# Swap by swap through a nanobody interface

The target is a WD40/YVTN/BNR-like repeat-containing protein from *Escherichia coli*.

Target sequence: MSRSLFQDLSSFSESDMYAVGGTGTVYHFNGEQWKKLPFPTNKLLYTVCCAGDGFVYIADFDGAIWKGRNEQWTQITHGGMTMPFLDMGWFDGRLWCASDYGIWVLEDDKLVLAMHAKHKPVPPEVAVL

Starting nanobody, numbered sequentially rather than by an antibody scheme: QVQLVESGGGLVQAGGSLRLSCAASGAEPSIFMRTWFRQAPGKEREFVAAVFASGTKPTYLPSVKGRFTISRDNAKNTVYLQMSSLKPEDTAVYYCGGFVPIRGLGNRYRIYWGQGTQVTVSS

In silico complex, binder last:
Amino acid sequence: MSRSLFQDLSSFSESDMYAVGGTGTVYHFNGEQWKKLPFPTNKLLYTVCCAGDGFVYIADFDGAIWKGRNEQWTQITHGGMTMPFLDMGWFDGRLWCASDYGIWVLEDDKLVLAMHAKHKPVPPEVAVL
Amino acid sequence: QVQLVESGGGLVQAGGSLRLSCAASGAEPSIFMRTWFRQAPGKEREFVAAVFASGTKPTYLPSVKGRFTISRDNAKNTVYLQMSSLKPEDTAVYYCGGFVPIRGLGNRYRIYWGQGTQVTVSS
């Protein structure tokens, strides 16, 4: 039985990939080996996105999104946001974040609601989230 | 839907060799990355080797580089791990993994794991 099984993986390239899971488990592949990174929280990590802006975004159980690279991570918080994001994707120059309540877009490190769950008029690429 | 099935594990003496196989089935498109991970009793699962659909050269855990070779047979949709010069510390359950791109989202993947195959290296 494995407690550190990868929950999600995203990549910039075949030599630059991030995987997340478990209690604060973050791994980085540098093209030769996977290395476990120190991470500021031990909460369950749901999803990871290697984004087109060159940053890595990681969503945790308490609804926080972490932005960073390698060993440098900053929690991005939008006031009152405690609902967990279950998936994230980079599309049309933006980070899109999906929860059971709706779809958000990250603008200047702040979450902006793009769609309540019951309406879902989003680009087809994001609808798979 | 992708299903991965490992085979080829067993008991072998130190210095010996084994070849593990990982057959993939299902109507899914090309798998971006095929991997081997292993987990010894009481330890975390660790990366062993990877090969990419693109043909990029394989990568290996440093402690197995030069002893293990990952390869693939696209016609059989099967990935192999040829293990040579086996040591007792190579004893573990070996898992293959497959990473399938999520349509419409670049650099996002769905992960599939096999059930694992036991490799035991006796001293």

Every structure and every change in binding described here is computed, not measured.

## 1. Position 52

Is F to I at position 52 affinity-enhancing, affinity-reducing or affinity-neutral? It is predicted to be affinity-reducing. The binder's F52, in CDR2, rests against the target's E14, M17 and F29, and with isoleucine there is no reliable pose. A broad ring may cover this patch better than a smaller, branched side chain. The starting sequence remains the working design.

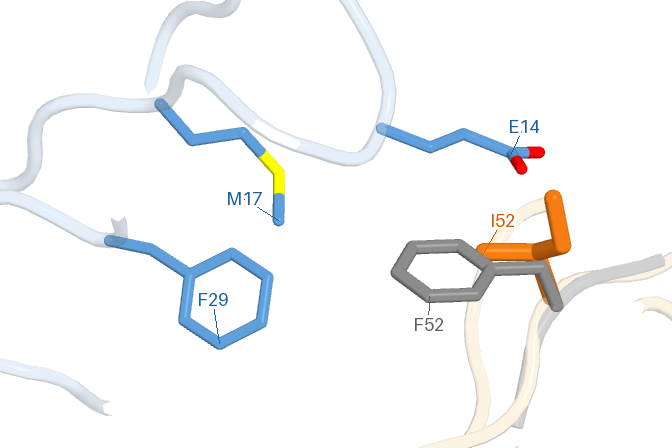
F (gray) to I (orange) at position 52, overlaid on the earlier pose, with target residues E14, M17 and F29 in blue. Here and below, any dashes link polar atoms that lie close in one sampled model; the text counts only contacts that most of the models share.

## 2. Position 59

What consequence does T to D at position 59 have for binding? Predicted binding becomes weaker. This CDR2 threonine leans on the target's F29, while the aspartate variant cannot be placed with confidence. A charged group is probably a poor neighbour for that nonpolar ring, and T59 stays.

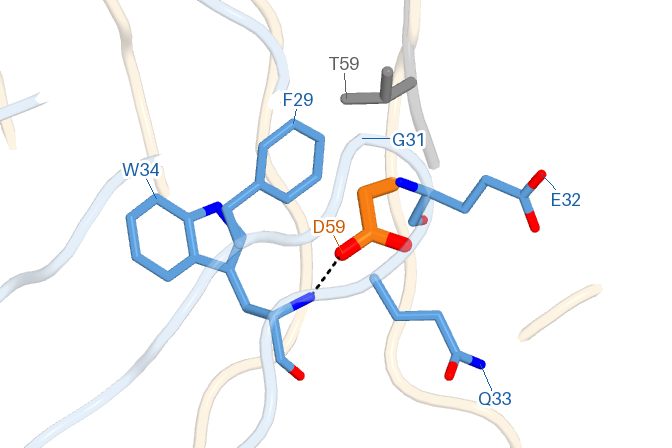
T to D at position 59, with target residues including F29, E32 and W34.

## 3. Position 108

What is the effect of R to D at position 108? Negative, in the prediction. The binder's R108, in CDR3, forms salt bridges with the target's D8 and D87 and hydrogen bonds to its T47 and the backbone of V48 and M88. Aspartate yields no dependable pose, plausibly because the target's acids repel it. The swap is dropped.

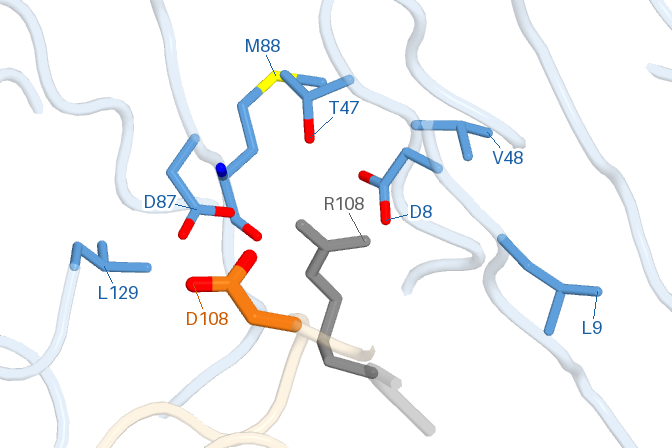
R to D at position 108, overlaid on the earlier pose, with target residues including D8, T47 and D87.

## 4. Position 108

Does R to K at position 108 compromise binding? No, it greatly strengthens predicted binding. Lysine keeps the salt bridges to the target's D8 and D87, along with the hydrogen bonds to T47 and the backbone of V48 and M88.

Since the partners are the same, the contacts do not explain the gain. Perhaps lysine's compact charged tip fits among them more easily than arginine's wide, flat one. K108 joins the working design.

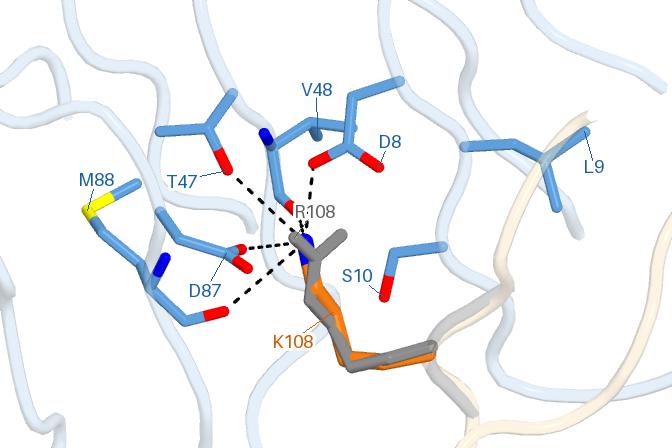
R to K at position 108, with target residues including D8, T47, V48, D87 and M88.

## 5. Position 102

How should I to T at position 102 be categorised? As strongly affinity-reducing, by prediction. The CDR3 isoleucine only grazes the target's V128, and threonine holds no lasting contact. Elsewhere, the binder's F37, F47 and T59 gain contacts with the target's L5, Q33 and E32 respectively, while its Y109 stops resting on target S10. These shifts do not readily account for so large a loss. I102 stays.

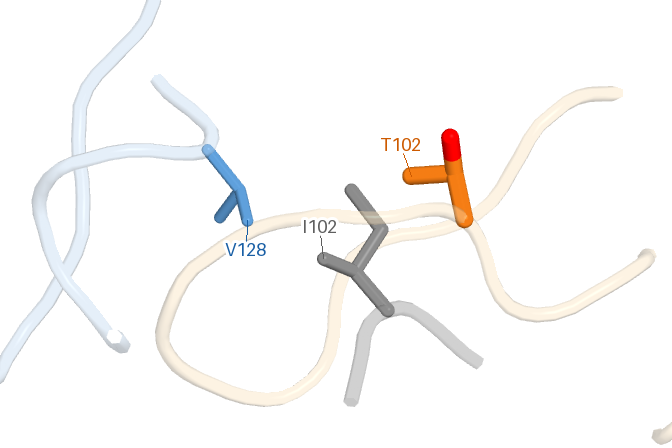
I to T at position 102, with target residue V128.

## 6. Position 103

What does R to P at position 103 do to binding? Predicted binding is essentially unchanged. Neither residue has a steady hold on the target, which may be why this CDR3 position accepts even a rigid proline. The binder's I111 loses touch with the target's F6 at no evident cost. The working design keeps R103.

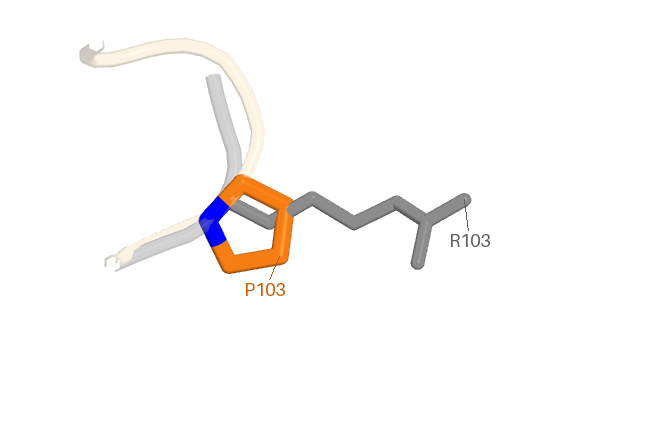
R to P at position 103, with no target residue near enough to draw.

## 7. Position 54

What is the effect of S to D at position 54, in brief? The computed effect is negative. This CDR2 serine hydrogen bonds to the target's E14, whereas aspartate finds no stable partner, probably because it replaces a hydrogen bond donor with a charge that E14 repels.

The binder's M33 and F52 also leave the target's M17. New contacts from its M33, F99 and Y109 to target F29, W34 and M17 apparently do not compensate. S54 stays.

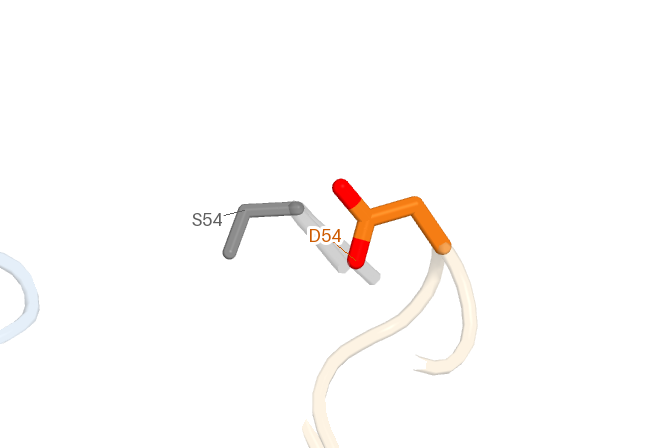
S to D at position 54, with the old binder overlaid on the new pose and no target residue near enough to draw.

## 8. Position 102

Does I to N at position 102 compromise binding? Yes, predicted binding is compromised. The faint contact with the target's V128 disappears, the binder's M33 trades target M17 for W34, and its F37 reaches target L5. Both polar replacements do worse, so isoleucine may help shape CDR3 through its hydrophobic bulk. It remains in the working design.

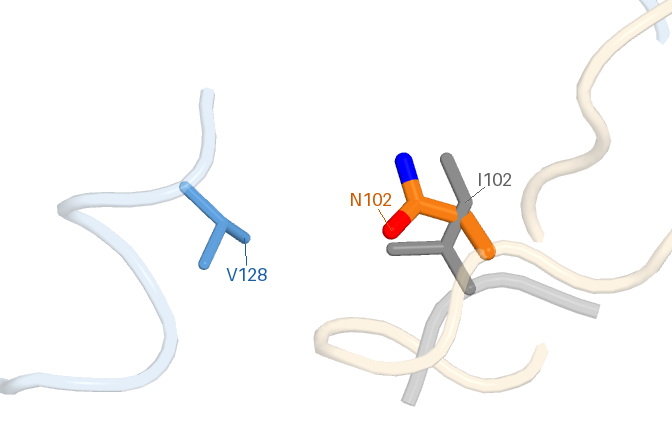
I to N at position 102, with target residue V128.

## 9. Position 104

Which category fits G to I at position 104? It is predicted to be sharply affinity-reducing. The CDR3 glycine just brushes the target's F91 and E125, and the isoleucine variant has no convincing pose. There may be no room for a side chain, or the loop may need a bend that glycine makes easily. G104 stays.

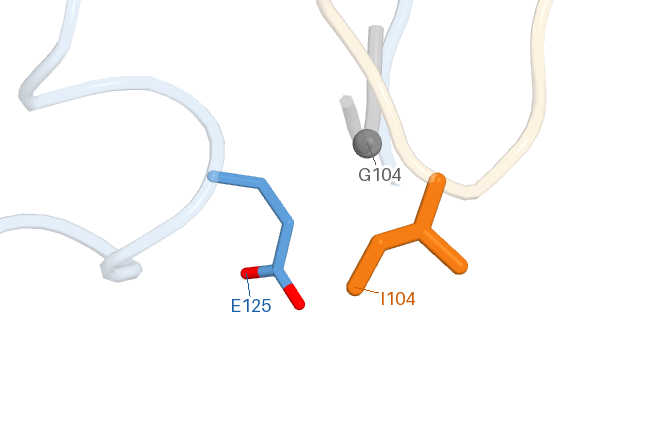
G to I at position 104, overlaid on the earlier pose, with target residue E125.

## 10. Position 108

What follows for binding from K to L at position 108? Modelled binding becomes much weaker. Leucine cannot reproduce lysine's salt bridges to the target's D8 and D87 or its side-chain hydrogen bonds, and no reliable pose emerges. Together with the aspartate result, this suggests that the site needs a positive charge. K108 is retained.

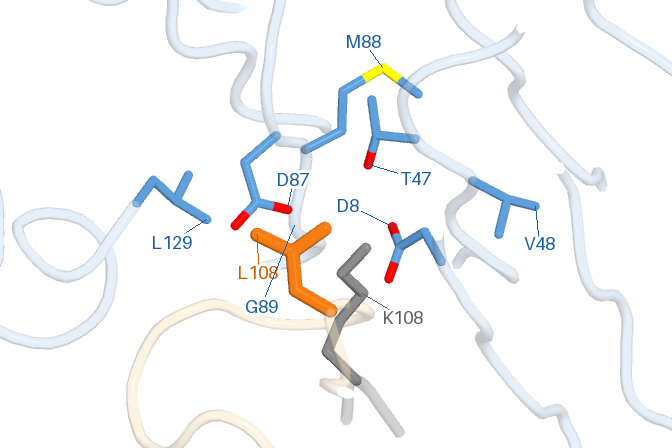
K to L at position 108, overlaid on the earlier pose, with target residues including D8, T47 and D87.

## 11. Position 107

What verdict describes the effect of N to S at position 107? Neutral, or nearly so, in the prediction. Both CDR3 residues use their backbone to hydrogen bond with the target's S10 and S11. Asparagine's side chain also lies against S11 and bonds to its backbone, while serine's bonds to the backbone of target C50. That looks like an even trade, although the binder's I111 slips off target F6. N107 stays.

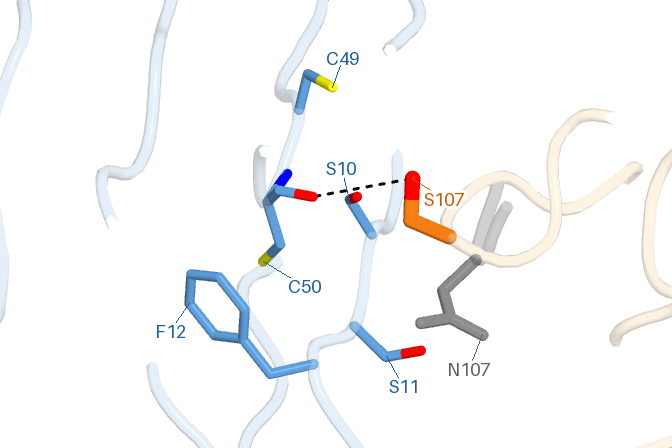
N to S at position 107, with target residues including S10, S11 and C50.

## 12. Position 109

Does Y to L at position 109 compromise binding? Yes, the predicted loss is large. This CDR3 tyrosine lies along the target's L9, S10 and S11 and hydrogen bonds to S11. With leucine, the pose is uncertain. The ring and the hydroxyl go together, so either could be what is missed. Y109 is kept.

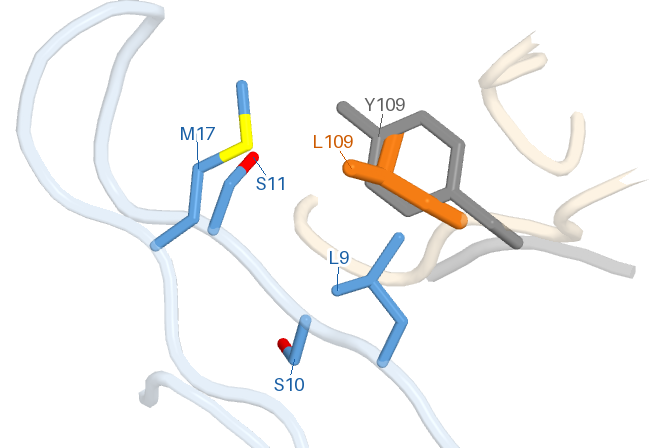
Y to L at position 109, with target residues L9, S10, S11 and M17.

## 13. Position 107

Does N to I at position 107 count as enhancing, reducing or neutral? It greatly reduces predicted affinity. Asparagine is hydrogen bonded to the target's S10 and S11, but the isoleucine variant settles into no trustworthy pose. Unlike asparagine or serine, its side chain cannot hydrogen bond, and its branching may crowd the neighbouring backbones. The swap is discarded.

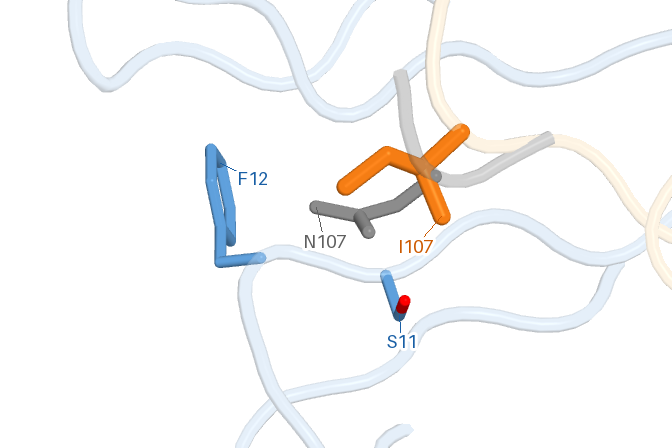
N to I at position 107, with target residues S11 and F12.

## 14. Position 111

What consequence does I to G at position 111 have? Predicted binding becomes much stronger. The CDR3 isoleucine sits against the target's F6, D8 and L9. Glycine gives that up and forms a backbone-to-backbone hydrogen bond with target Q7, which suggests that the side chain holds the chains apart.

Elsewhere, the binder's M33 gains target W34, and its F37 gains target Y27 and W34. Its T59, N107 and Y109 lose their packing against target F29, S11 and S10 respectively. The benefit may come partly from this wider resettling. G111 joins K108 in the working design.

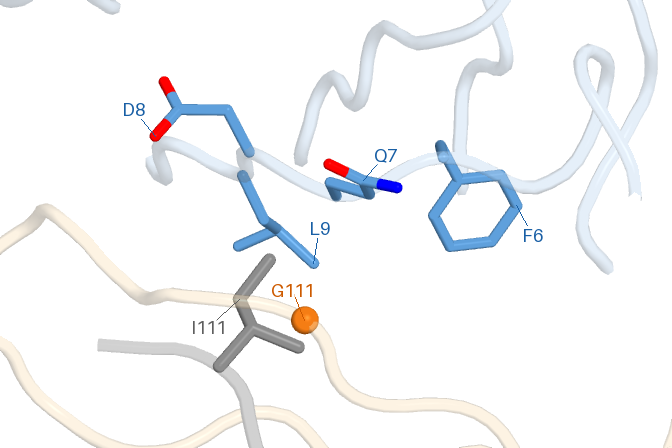
I to G at position 111, with target residues F6, Q7, D8 and L9.

## 15. Position 103

In short, what is the effect of R to I at position 103? The predicted effect is about neutral. Arginine and isoleucine each merely skim the target's V128. As with proline, losing the charge makes little difference, so this side chain seems to contribute little. R103 stays.

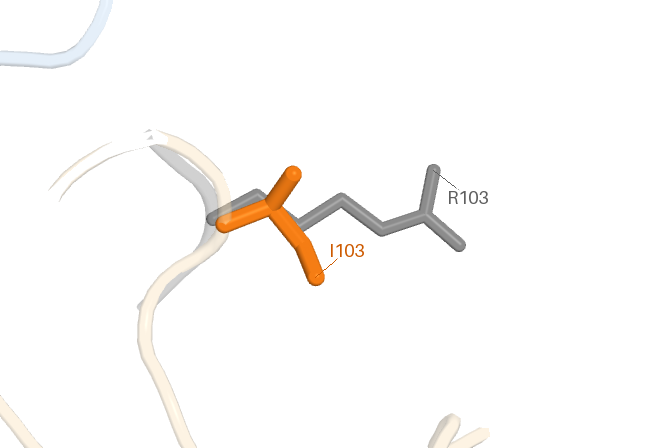
R to I at position 103, with no target residue near enough to draw.

## 16. Position 54

With G111 in place, does S to D at position 54 compromise binding? Yes, computed binding weakens again. Serine's hydrogen bond to the target's E14 is lost, aspartate makes no lasting contact, and this time the binder's T56 also lets go of E14. Repulsion between the acids would fit both trials. S54 is retained.

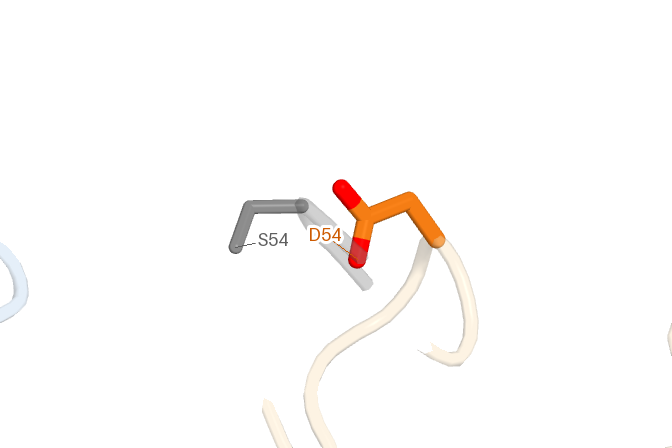
S to D at position 54, with the old binder overlaid on the new pose and no target residue close enough to show.

## 17. Position 107

How does N to L at position 107 classify? As strongly affinity-reducing, in the prediction. Leucine keeps the backbone's hydrogen bonds to the target's S10 and S11 and rests against S11, but loses asparagine's side-chain bonds to the backbone of target S11 and C50. The binder's R45 gains contact with target S4, and its T59 exchanges a bond to target E32's backbone for contact with F29.

With serine tolerated and both hydrophobic swaps costly, position 107 appears to need a hydrogen-bonding side chain. N107 stays.

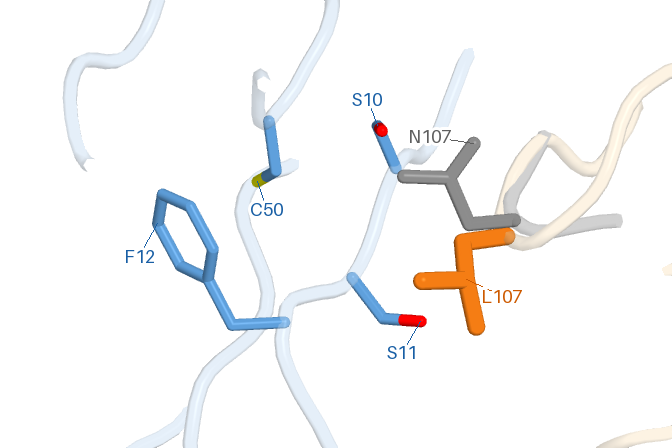
N to L at position 107, with target residues S10, S11, F12 and C50.

## What this target wants from a binder

The best design carries R to K at position 108 and I to G at position 111. It is predicted to bind far better than the start, with a confidently modelled interface.

Final sequence: QVQLVESGGGLVQAGGSLRLSCAASGAEPSIFMRTWFRQAPGKEREFVAAVFASGTKPTYLPSVKGRFTISRDNAKNTVYLQMSSLKPEDTAVYYCGGFVPIRGLGNKYRGYWGQGTQVTVSS

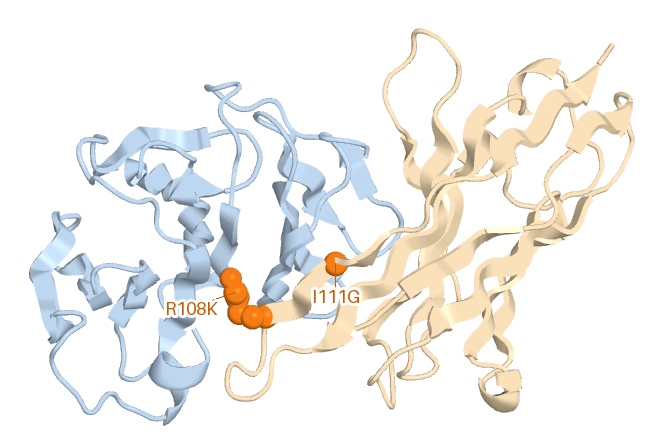
The whole final complex, with the target pale blue, the binder pale orange and the side chains that differ from the start as orange spheres.

The predictions favor a CDR3 that runs closely along the target's strand from Q7 to S11, with backbone hydrogen bonds from binder positions 107, 109 and 111. They prefer a small polar side chain at 107, tyrosine over leucine at 109, and glycine over isoleucine at 111. At 108 they favor a positive charge, lysine above arginine, facing the target's D8 and D87, which the binder's R110 also engages in the final model.

In CDR2, they favor an aromatic ring at 52, serine at 54 beside the target's E14, and threonine over aspartate at 59. The binder's framework residues F37, F47 and W113 cover hydrophobic target residues including F6 and W34, though no trial tests them.

Position 103 appears permissive. The predictions weigh against aspartate at 54, 59 or 108, hydrophobic side chains at 107 or 108, polar ones at 102 and bulk at 104, even though those last two positions hardly touch the target.